# Editing a nanobody against a Streptomyces nitroreductase family protein

The target is a nitroreductase/quinone reductase family protein from Streptomyces.

Target sequence: MLLTYTGRKSGRRITIPVGYFDWEPGTVLASTFAHSTWIPNLRTGPTGRLRIRGRDYEAVPTVIEDHTAITELLGVFADRKSPREAKMVGLPGDRKPTPEELHEAGAPRRFVLFQLQT

Starting nanobody, numbered sequentially along its chain: EVQLVESGGGVVQPGGSLRLSCVASRILSEIKAMAWYRQTPGNQRDWLATILSGGSKIYADSVKGRFTVSRDNAKNTVYLQMNSLRPEDTALYYCRDSVRGYWGQGTLVTVSS

The predicted pose of the binder on its target:
Amino acid sequence: MLLTYTGRKSGRRITIPVGYFDWEPGTVLASTFAHSTWIPNLRTGPTGRLRIRGRDYEAVPTVIEDHTAITELLGVFADRKSPREAKMVGLPGDRKPTPEELHEAGAPRRFVLFQLQT
Amino acid sequence: EVQLVESGGGVVQPGGSLRLSCVASRILSEIKAMAWYRQTPGNQRDWLATILSGGSKIYADSVKGRFTVSRDNAKNTVYLQMNSLRPEDTALYYCRDSVRGYWGQGTLVTVSS
Repeated sequence: MLLTYTGRKSGRRITIPVGYFDWEPGTVLASTFAHSTWIPNLRTGPTGRLRIRGRDYEAVPTVIEDHTAITELLGVFADRKSPREAKMVGLPGDRKPTPEELHEAGAPRRFVLFQLQT
Repeated sequence: EVQLVESGGGVVQPGGSLRLSCVASRILSEIKAMAWYRQTPGNQRDWLATILSGGSKIYADSVKGRFTVSRDNAKNTVYLQMNSLRPEDTALYYCRDSVRGYWGQGTLVTVSS
């Protein structure tokens, strides 16, 4: 996925690749790290622009930074039983993660839920 | 397999409140994520809120501070408390099992004077 946002200091449009998952219908869930420089720009801007599978969307972001919520979301990912998706978020792909593994994988992470505008 | 039944919709005035209920009809008390959506005619269903099995809640900015999602595990019921309702909240409201992808039939909310 390509995310385009406006840099809050420079005012320039910035485009970066971001790992994402299909989540709820009409949404995508982006996984990133707590120190990612683009998250603060989403809190102050109205929308991001996403390019997904060759299509462009305006998208309304919701930043998920509560550690308990992040850990619980990782538990939902583990239930999807996709080894590739689990590994993208630092979980084992070949077995059910322990509660400790979920907590550790979640500690450095943030999620952003994007509602796609059509 | 899982059936979800929404209820509690109706007609209210702007500024009013409603509580929606979503009952799971089978013993699936281990539902890790439940969501609320709404839909207006001609548009896609819009995500509003998610409640996770541990009690964590995630809200769309459009409803944050006005809507509250909750769950009663003993009744296999998820609630959406809607306060400070506006005419633009008029829609068909759905609950969804986010893990298995099941939808309820919807309950209609009309906000008009």

All structures and outcomes here are computed rather than measured, and real binding may differ.

## Step 1: Glu30 to Gly

Changing binder Glu30 to Gly is predicted to leave binding about the same. Neither residue makes a steady contact with the target from this CDR1 position, so the lost charge probably matters little. The starting design remains the baseline.

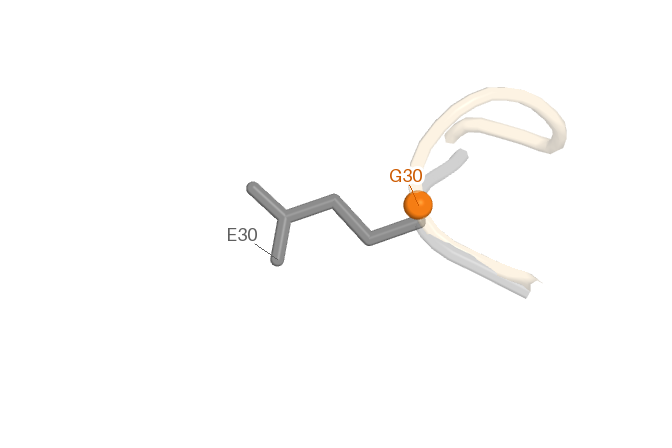
Glu30 to Gly, with the old side chain gray and the new orange; target residues, blue in the close-ups, are too distant to appear here. Here and below, any dashes link polar atoms that lie close in one sampled model; only those that persist from model to model count as bonds in the text.

## Step 2: Lys32 to Tyr

With Lys32 to Tyr in CDR1, expected affinity hardly changes. Lysine forms a salt bridge with target Asp79, whereas tyrosine only grazes target Val76. Elsewhere, binder Ser98 gains a backbone hydrogen bond to target Arg80, and binder Ile58 loses contact with target Leu73. These shifts may offset each other, and the baseline keeps Lys32.

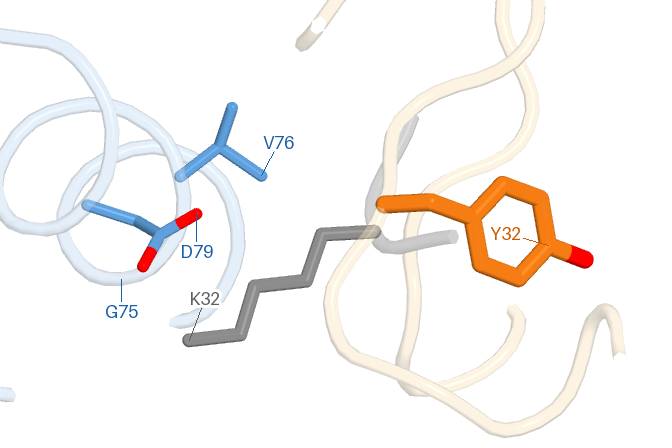
Lys32 to Tyr beside target Gly75, Val76 and Asp79.

## Step 3: Arg96 to Lys and Ser98 to Arg

Together, Arg96 to Lys and Ser98 to Arg are predicted to diminish binding greatly. In the baseline, both CDR3 residues engage target Glu24, arginine by a salt bridge and serine by a hydrogen bond. The variant cannot be placed reliably on the target, so its contacts are unknown. Arginine may be too bulky at position 98, but neither edit is isolated. Both are dropped.

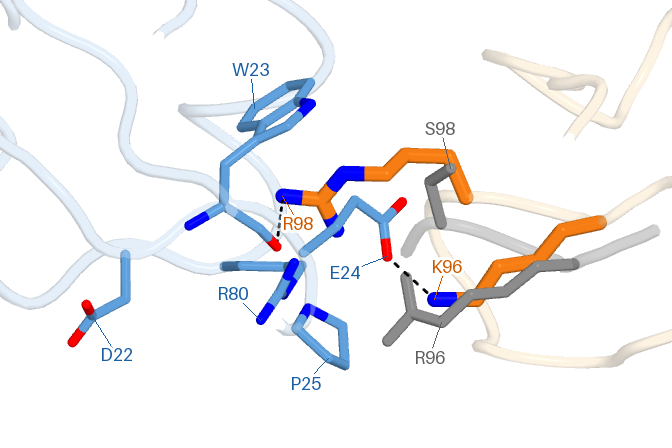
Arg96 to Lys and Ser98 to Arg near target Glu24, Pro25 and Arg80.

## Step 4: Tyr59 to Leu and Arg96 to Tyr

Combining Tyr59 to Leu with Arg96 to Tyr is expected to enhance affinity. Position 59 in CDR2 only brushes target Thr62, before and after. Tyr96 gives up the salt bridge to target Glu24 but still rests against target Pro25, and aromatic rings generally pack well on proline.

Glu24 finds other binder partners, gaining hydrogen bonds from Trp47 and Thr50 and packing from Ser98, although it loses contact with Tyr37. Binder Ile58 also parts from target Leu73. The rearrangement suggests that position 96 matters more, though the pair is judged together. Both edits enter the baseline.

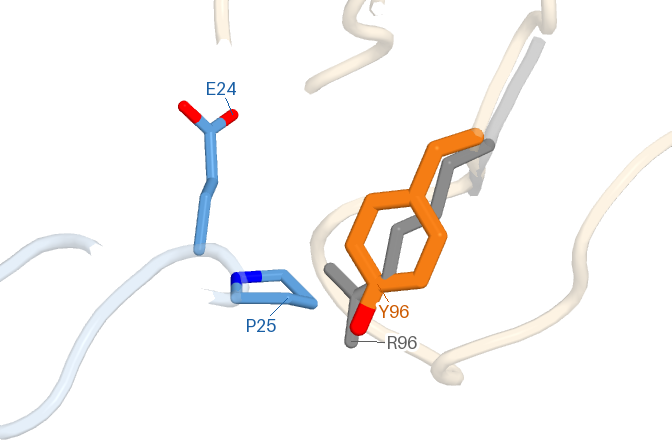
Arg96 to Tyr beside target Glu24 and Pro25.

## Step 5: Gly54 to Lys and Ser56 to Lys

The variant with Gly54 to Lys and Ser56 to Lys is inferior by the score. Both CDR2 positions face a target helix. Lys54 keeps the backbone hydrogen bond to target Glu72 and adds packing. Lys56 lies along the helix and forms a salt bridge with target Asp66, but loses the backbone and side-chain hydrogen bonds that serine makes to Glu72. The new charge pair apparently does not repay that loss, and the baseline stands.

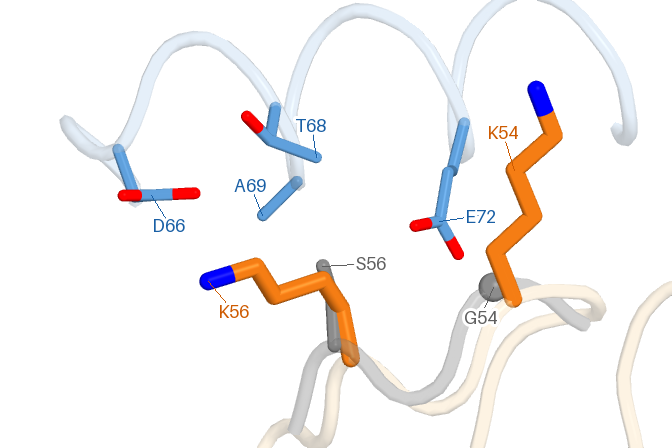
Gly54 to Lys and Ser56 to Lys facing target Asp66, Thr68, Ala69 and Glu72.

## Step 6: Ser53 to Thr and Ser56 to Arg

Ser53 to Thr with Ser56 to Arg is expected to reduce affinity sharply. Either residue at position 53 scarcely reaches target Glu72. Arg56, like lysine, trades hydrogen bonding with Glu72 for a salt bridge to target Asp66 and packing along the helix. Packing is also lost between binder Trp47 and target Gln115, and between binder Ser98 and target Glu24, suggesting a wider disturbance. Neither edit is kept.

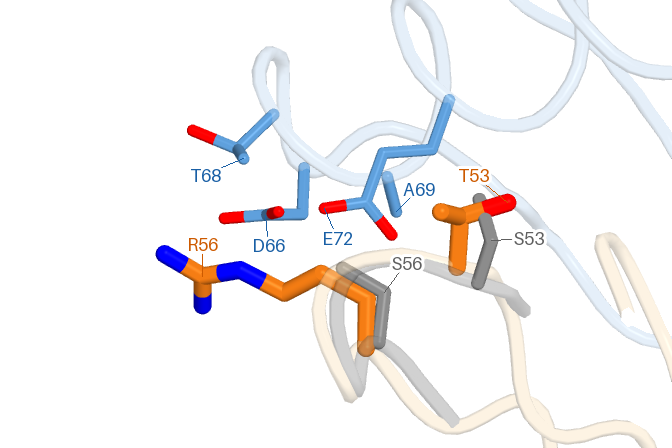
Ser53 to Thr and Ser56 to Arg near target Asp66, Thr68, Ala69 and Glu72.

## Step 7: Ser56 to His

On its own, Ser56 to His is predicted to diminish binding. Histidine lies against target Asp66 and Ala69 but makes no hydrogen bond to Glu72. New packing elsewhere, on target Val60, Thr62 and Gly75, does not compensate. This single edit supports the inference that a small hydrogen-bonding residue suits the position, and Ser56 stays.

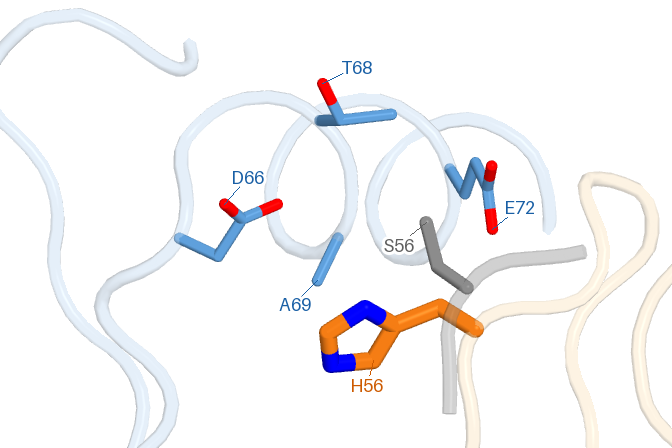
Ser56 to His beside target Asp66, Thr68, Ala69 and Glu72.

## Step 8: Leu52 to His and Ser56 to Trp

Pairing Leu52 to His with Ser56 to Trp gives a design far inferior by the score. Baseline Leu52, in CDR2, sits against Ala69, Glu72 and Leu73 of the target helix. The variant has no dependable binding geometry. Added polarity at position 52 or added bulk at position 56 could be responsible, and both edits are discarded.

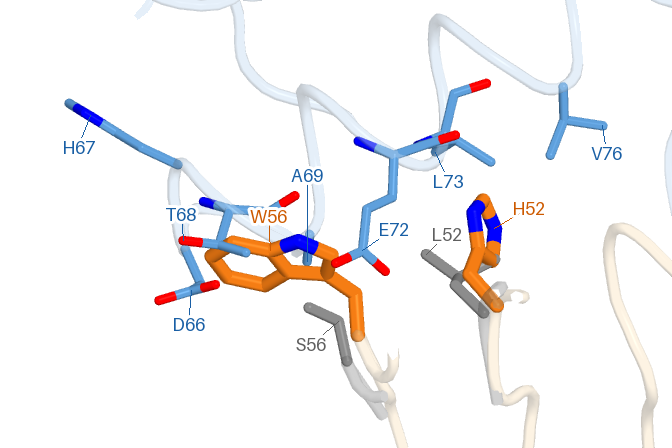
Leu52 to His and Ser56 to Trp, overlaid on the baseline pose near target Ala69, Glu72, Leu73 and Val76.

## Step 9: Glu30 to Ser and Ala33 to Thr

Glu30 to Ser together with Ala33 to Thr, both in CDR1, is predicted to boost binding. Position 30 still has no steady partner, while threonine, like alanine, touches target Val76. The new contacts arise elsewhere: binder Gly55 makes a backbone hydrogen bond to target Glu72, and binder Val99 settles against target Asp79 and Arg80. The larger threonine may adjust how the loops sit on the helix, but its effect is not isolated. Both edits join the baseline.

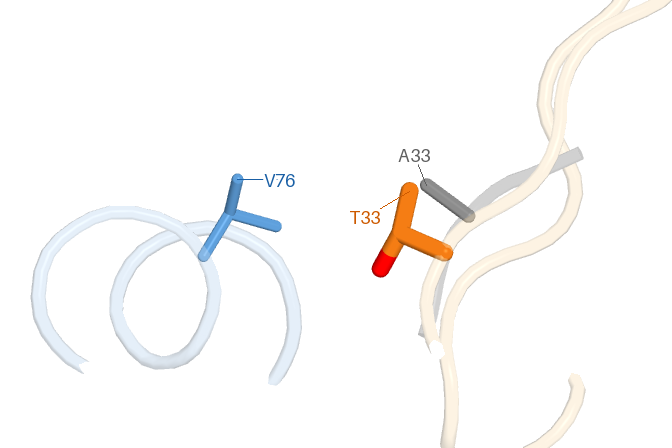
Ala33 to Thr beside target Val76.

## Step 10: Leu52 to Glu and Ser56 to Trp

Introducing Leu52 to Glu and Ser56 to Trp is expected to reduce affinity greatly. No reliable complex emerges, so the explanation rests on chemistry. Glutamate would bring a negative charge close to target Glu72 and the nonpolar Leu73, while tryptophan removes the serine hydroxyl. The baseline is unchanged.

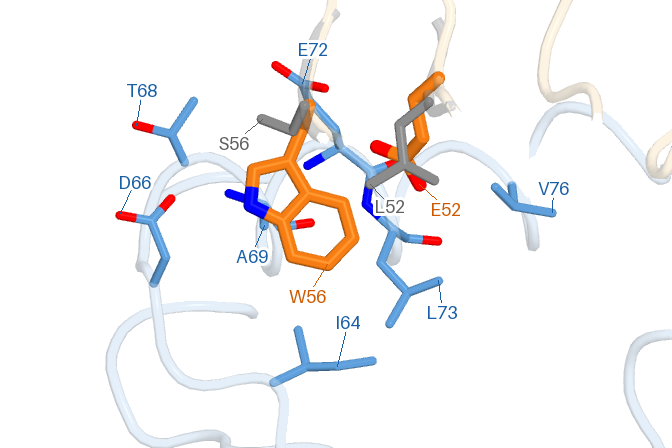
Leu52 to Glu and Ser56 to Trp, overlaid on the baseline pose near target Ala69, Glu72, Leu73 and Val76.

## Step 11: Tyr96 to Asp

Changing Tyr96 to Asp makes the design inferior by the score. The short aspartate hardly reaches target Pro25, and its charge may be unwelcome near target Glu24. Binder Thr33, Trp47 and Leu52 also lose packing, although binder Gln44 gains a hydrogen bond to the backbone of target Thr118. The site seems to need a side chain large enough to cover the proline, and Tyr96 is retained.

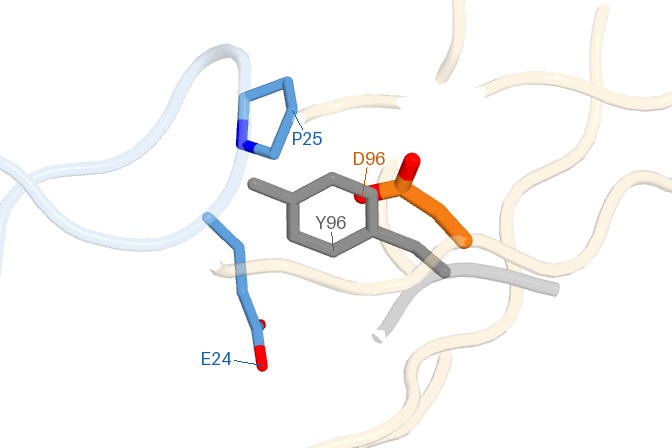
Tyr96 to Asp beside target Glu24 and Pro25.

## Step 12: Leu59 to Ile

Leu59 to Ile leaves predicted binding essentially unchanged. Both isomers merely skim target Thr62, so their different branching probably has little to act on. The baseline keeps leucine.

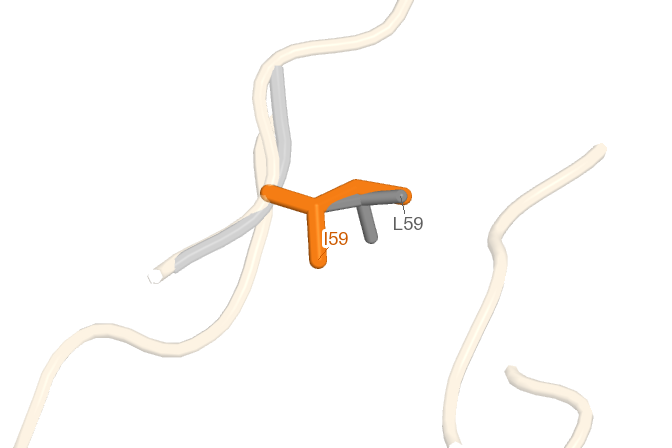
Leu59 to Ile, with no target residue near enough to show.

## Step 13: Leu52 to His and Ser98 to Trp

The combination of Leu52 to His and Ser98 to Trp is predicted to diminish binding severely. Baseline Ser98 hydrogen bonds to target Glu24 and makes a backbone hydrogen bond to target Arg80, linking two parts of the site. Tryptophan may crowd this junction, while histidine may pack less well than leucine on the helix. The variant's placement is too uncertain to tell, and neither edit is adopted.

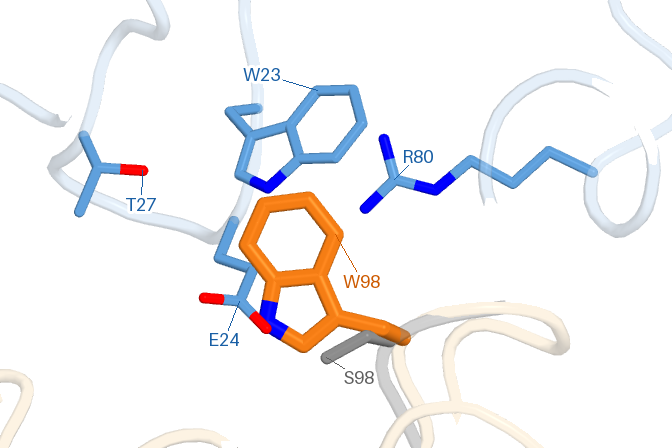
Ser98 to Trp, overlaid on the baseline pose among target Trp23, Glu24, Thr27 and Arg80.

## Step 14: Leu52 to Glu and Ile58 to Tyr

With Leu52 to Glu and Ile58 to Tyr, the design is far inferior by the score. Glutamate again replaces a nonpolar contact beside target Glu72, and tyrosine may not fit where isoleucine meets target Ile64. Without a trustworthy structure for the variant, both ideas remain conjecture. The baseline holds.

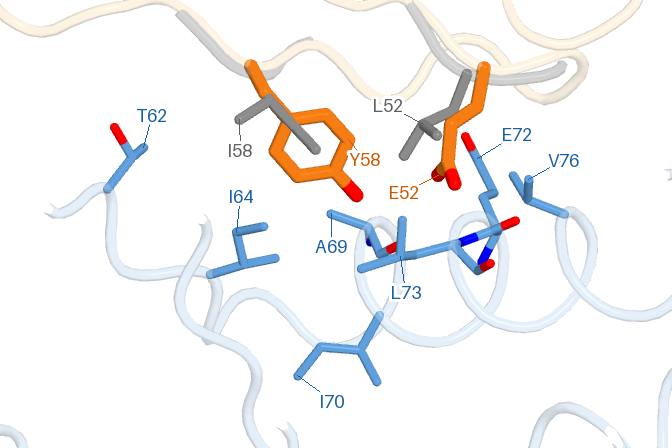
Leu52 to Glu and Ile58 to Tyr, overlaid on the baseline pose near target Ile64, Ala69, Glu72 and Leu73.

## Step 15: Gly54 to Asp and Ser98 to Pro

Gly54 to Asp plus Ser98 to Pro is expected to reduce affinity steeply. Gly54 makes a backbone hydrogen bond to target Glu72, which could repel an aspartate. Proline lacks both the hydroxyl and the backbone NH of serine, and may distort CDR3 beside target Glu24 and Arg80. The variant finds no convincing position on the target, leaving the cause unresolved, and both edits are rejected.

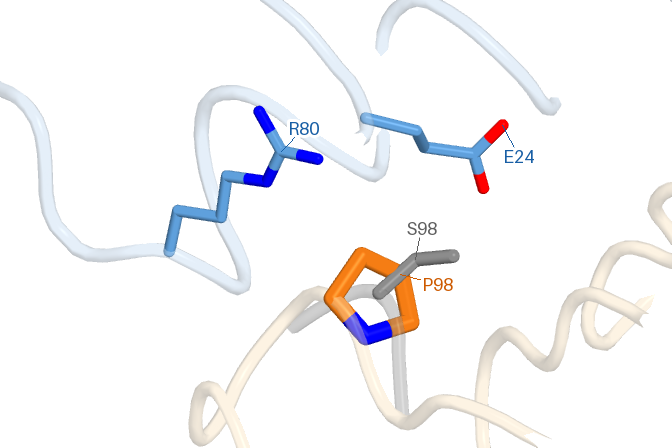
Ser98 to Pro, overlaid on the baseline pose near target Glu24 and Arg80.

## Step 16: Leu52 to Phe

The single edit Leu52 to Phe is predicted to boost binding. Phenylalanine keeps contact with target Glu72 and Leu73 and exchanges Ala69 for Val76, farther along the helix. Its larger nonpolar surface plausibly covers the Leu73 and Val76 patch better. The gain comes even though binder Trp47 loses its hydrogen bond to target Glu24, and binder Thr50 and Ser98 no longer pack against that residue. Phe52 enters the baseline.

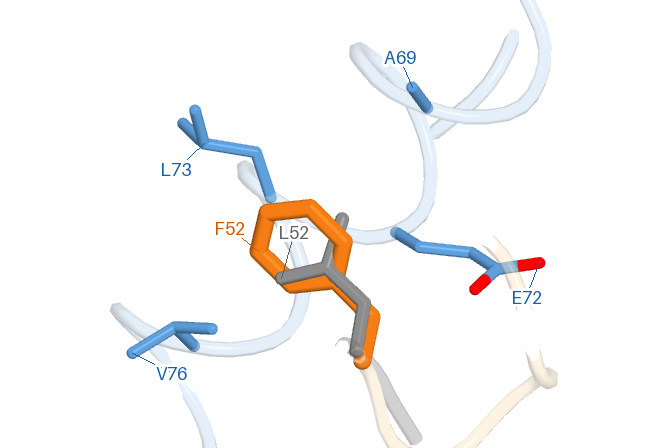
Leu52 to Phe beside target Ala69, Glu72, Leu73 and Val76.

## The resulting design

The best design carries Glu30 to Ser, Ala33 to Thr, Leu52 to Phe, Tyr59 to Leu and Arg96 to Tyr. It is far superior to the start by the score, and its interface is predicted with confidence.

Final sequence: EVQLVESGGGVVQPGGSLRLSCVASRILSSIKTMAWYRQTPGNQRDWLATIFSGGSKILADSVKGRFTVSRDNAKNTVYLQMNSLRPEDTALYYCYDSVRGYWGQGTLVTVSS

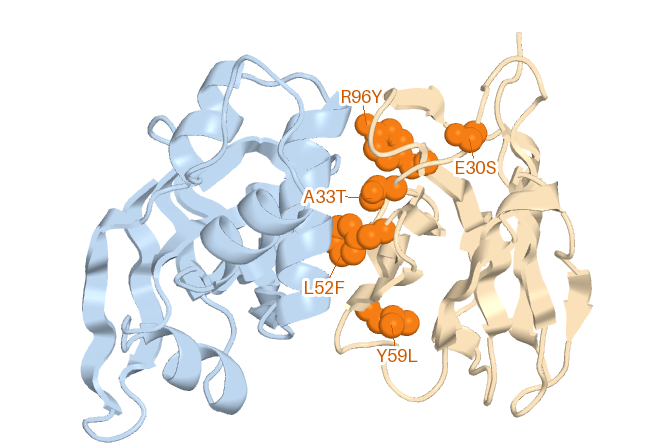
The final complex, with the target pale blue, the binder pale orange and the side chains that differ from the start as orange spheres.

## What this target wants from a binder

Along the target helix, the predictions favor nonpolar packing beside close hydrogen bonding. Binder Phe52 covers target Leu73 and Val76, with binder Thr33 also touching Val76. The small binder residues Gly54, Gly55 and Ser56 hydrogen bond to target Glu72.

At target Glu24 and Pro25, the favored design places aromatic binder residues Tyr37, Tyr96 and Trp103 against the proline and offers the glutamate the hydroxyls of Thr50 and Ser98. On the target strands, binder Trp47 meets Thr62, Leu113 and Gln115, and binder Ile58 meets Ile64, although neither is tested alone. Binder positions 30, 32 and 59 tolerate the single edits tried.

The predictions disfavor larger residues at binder position 56, even those that gain a salt bridge, and aspartate at position 96. They also argue against histidine or glutamate at position 52 and against bulky residues or proline at position 98, though that evidence comes only from paired edits.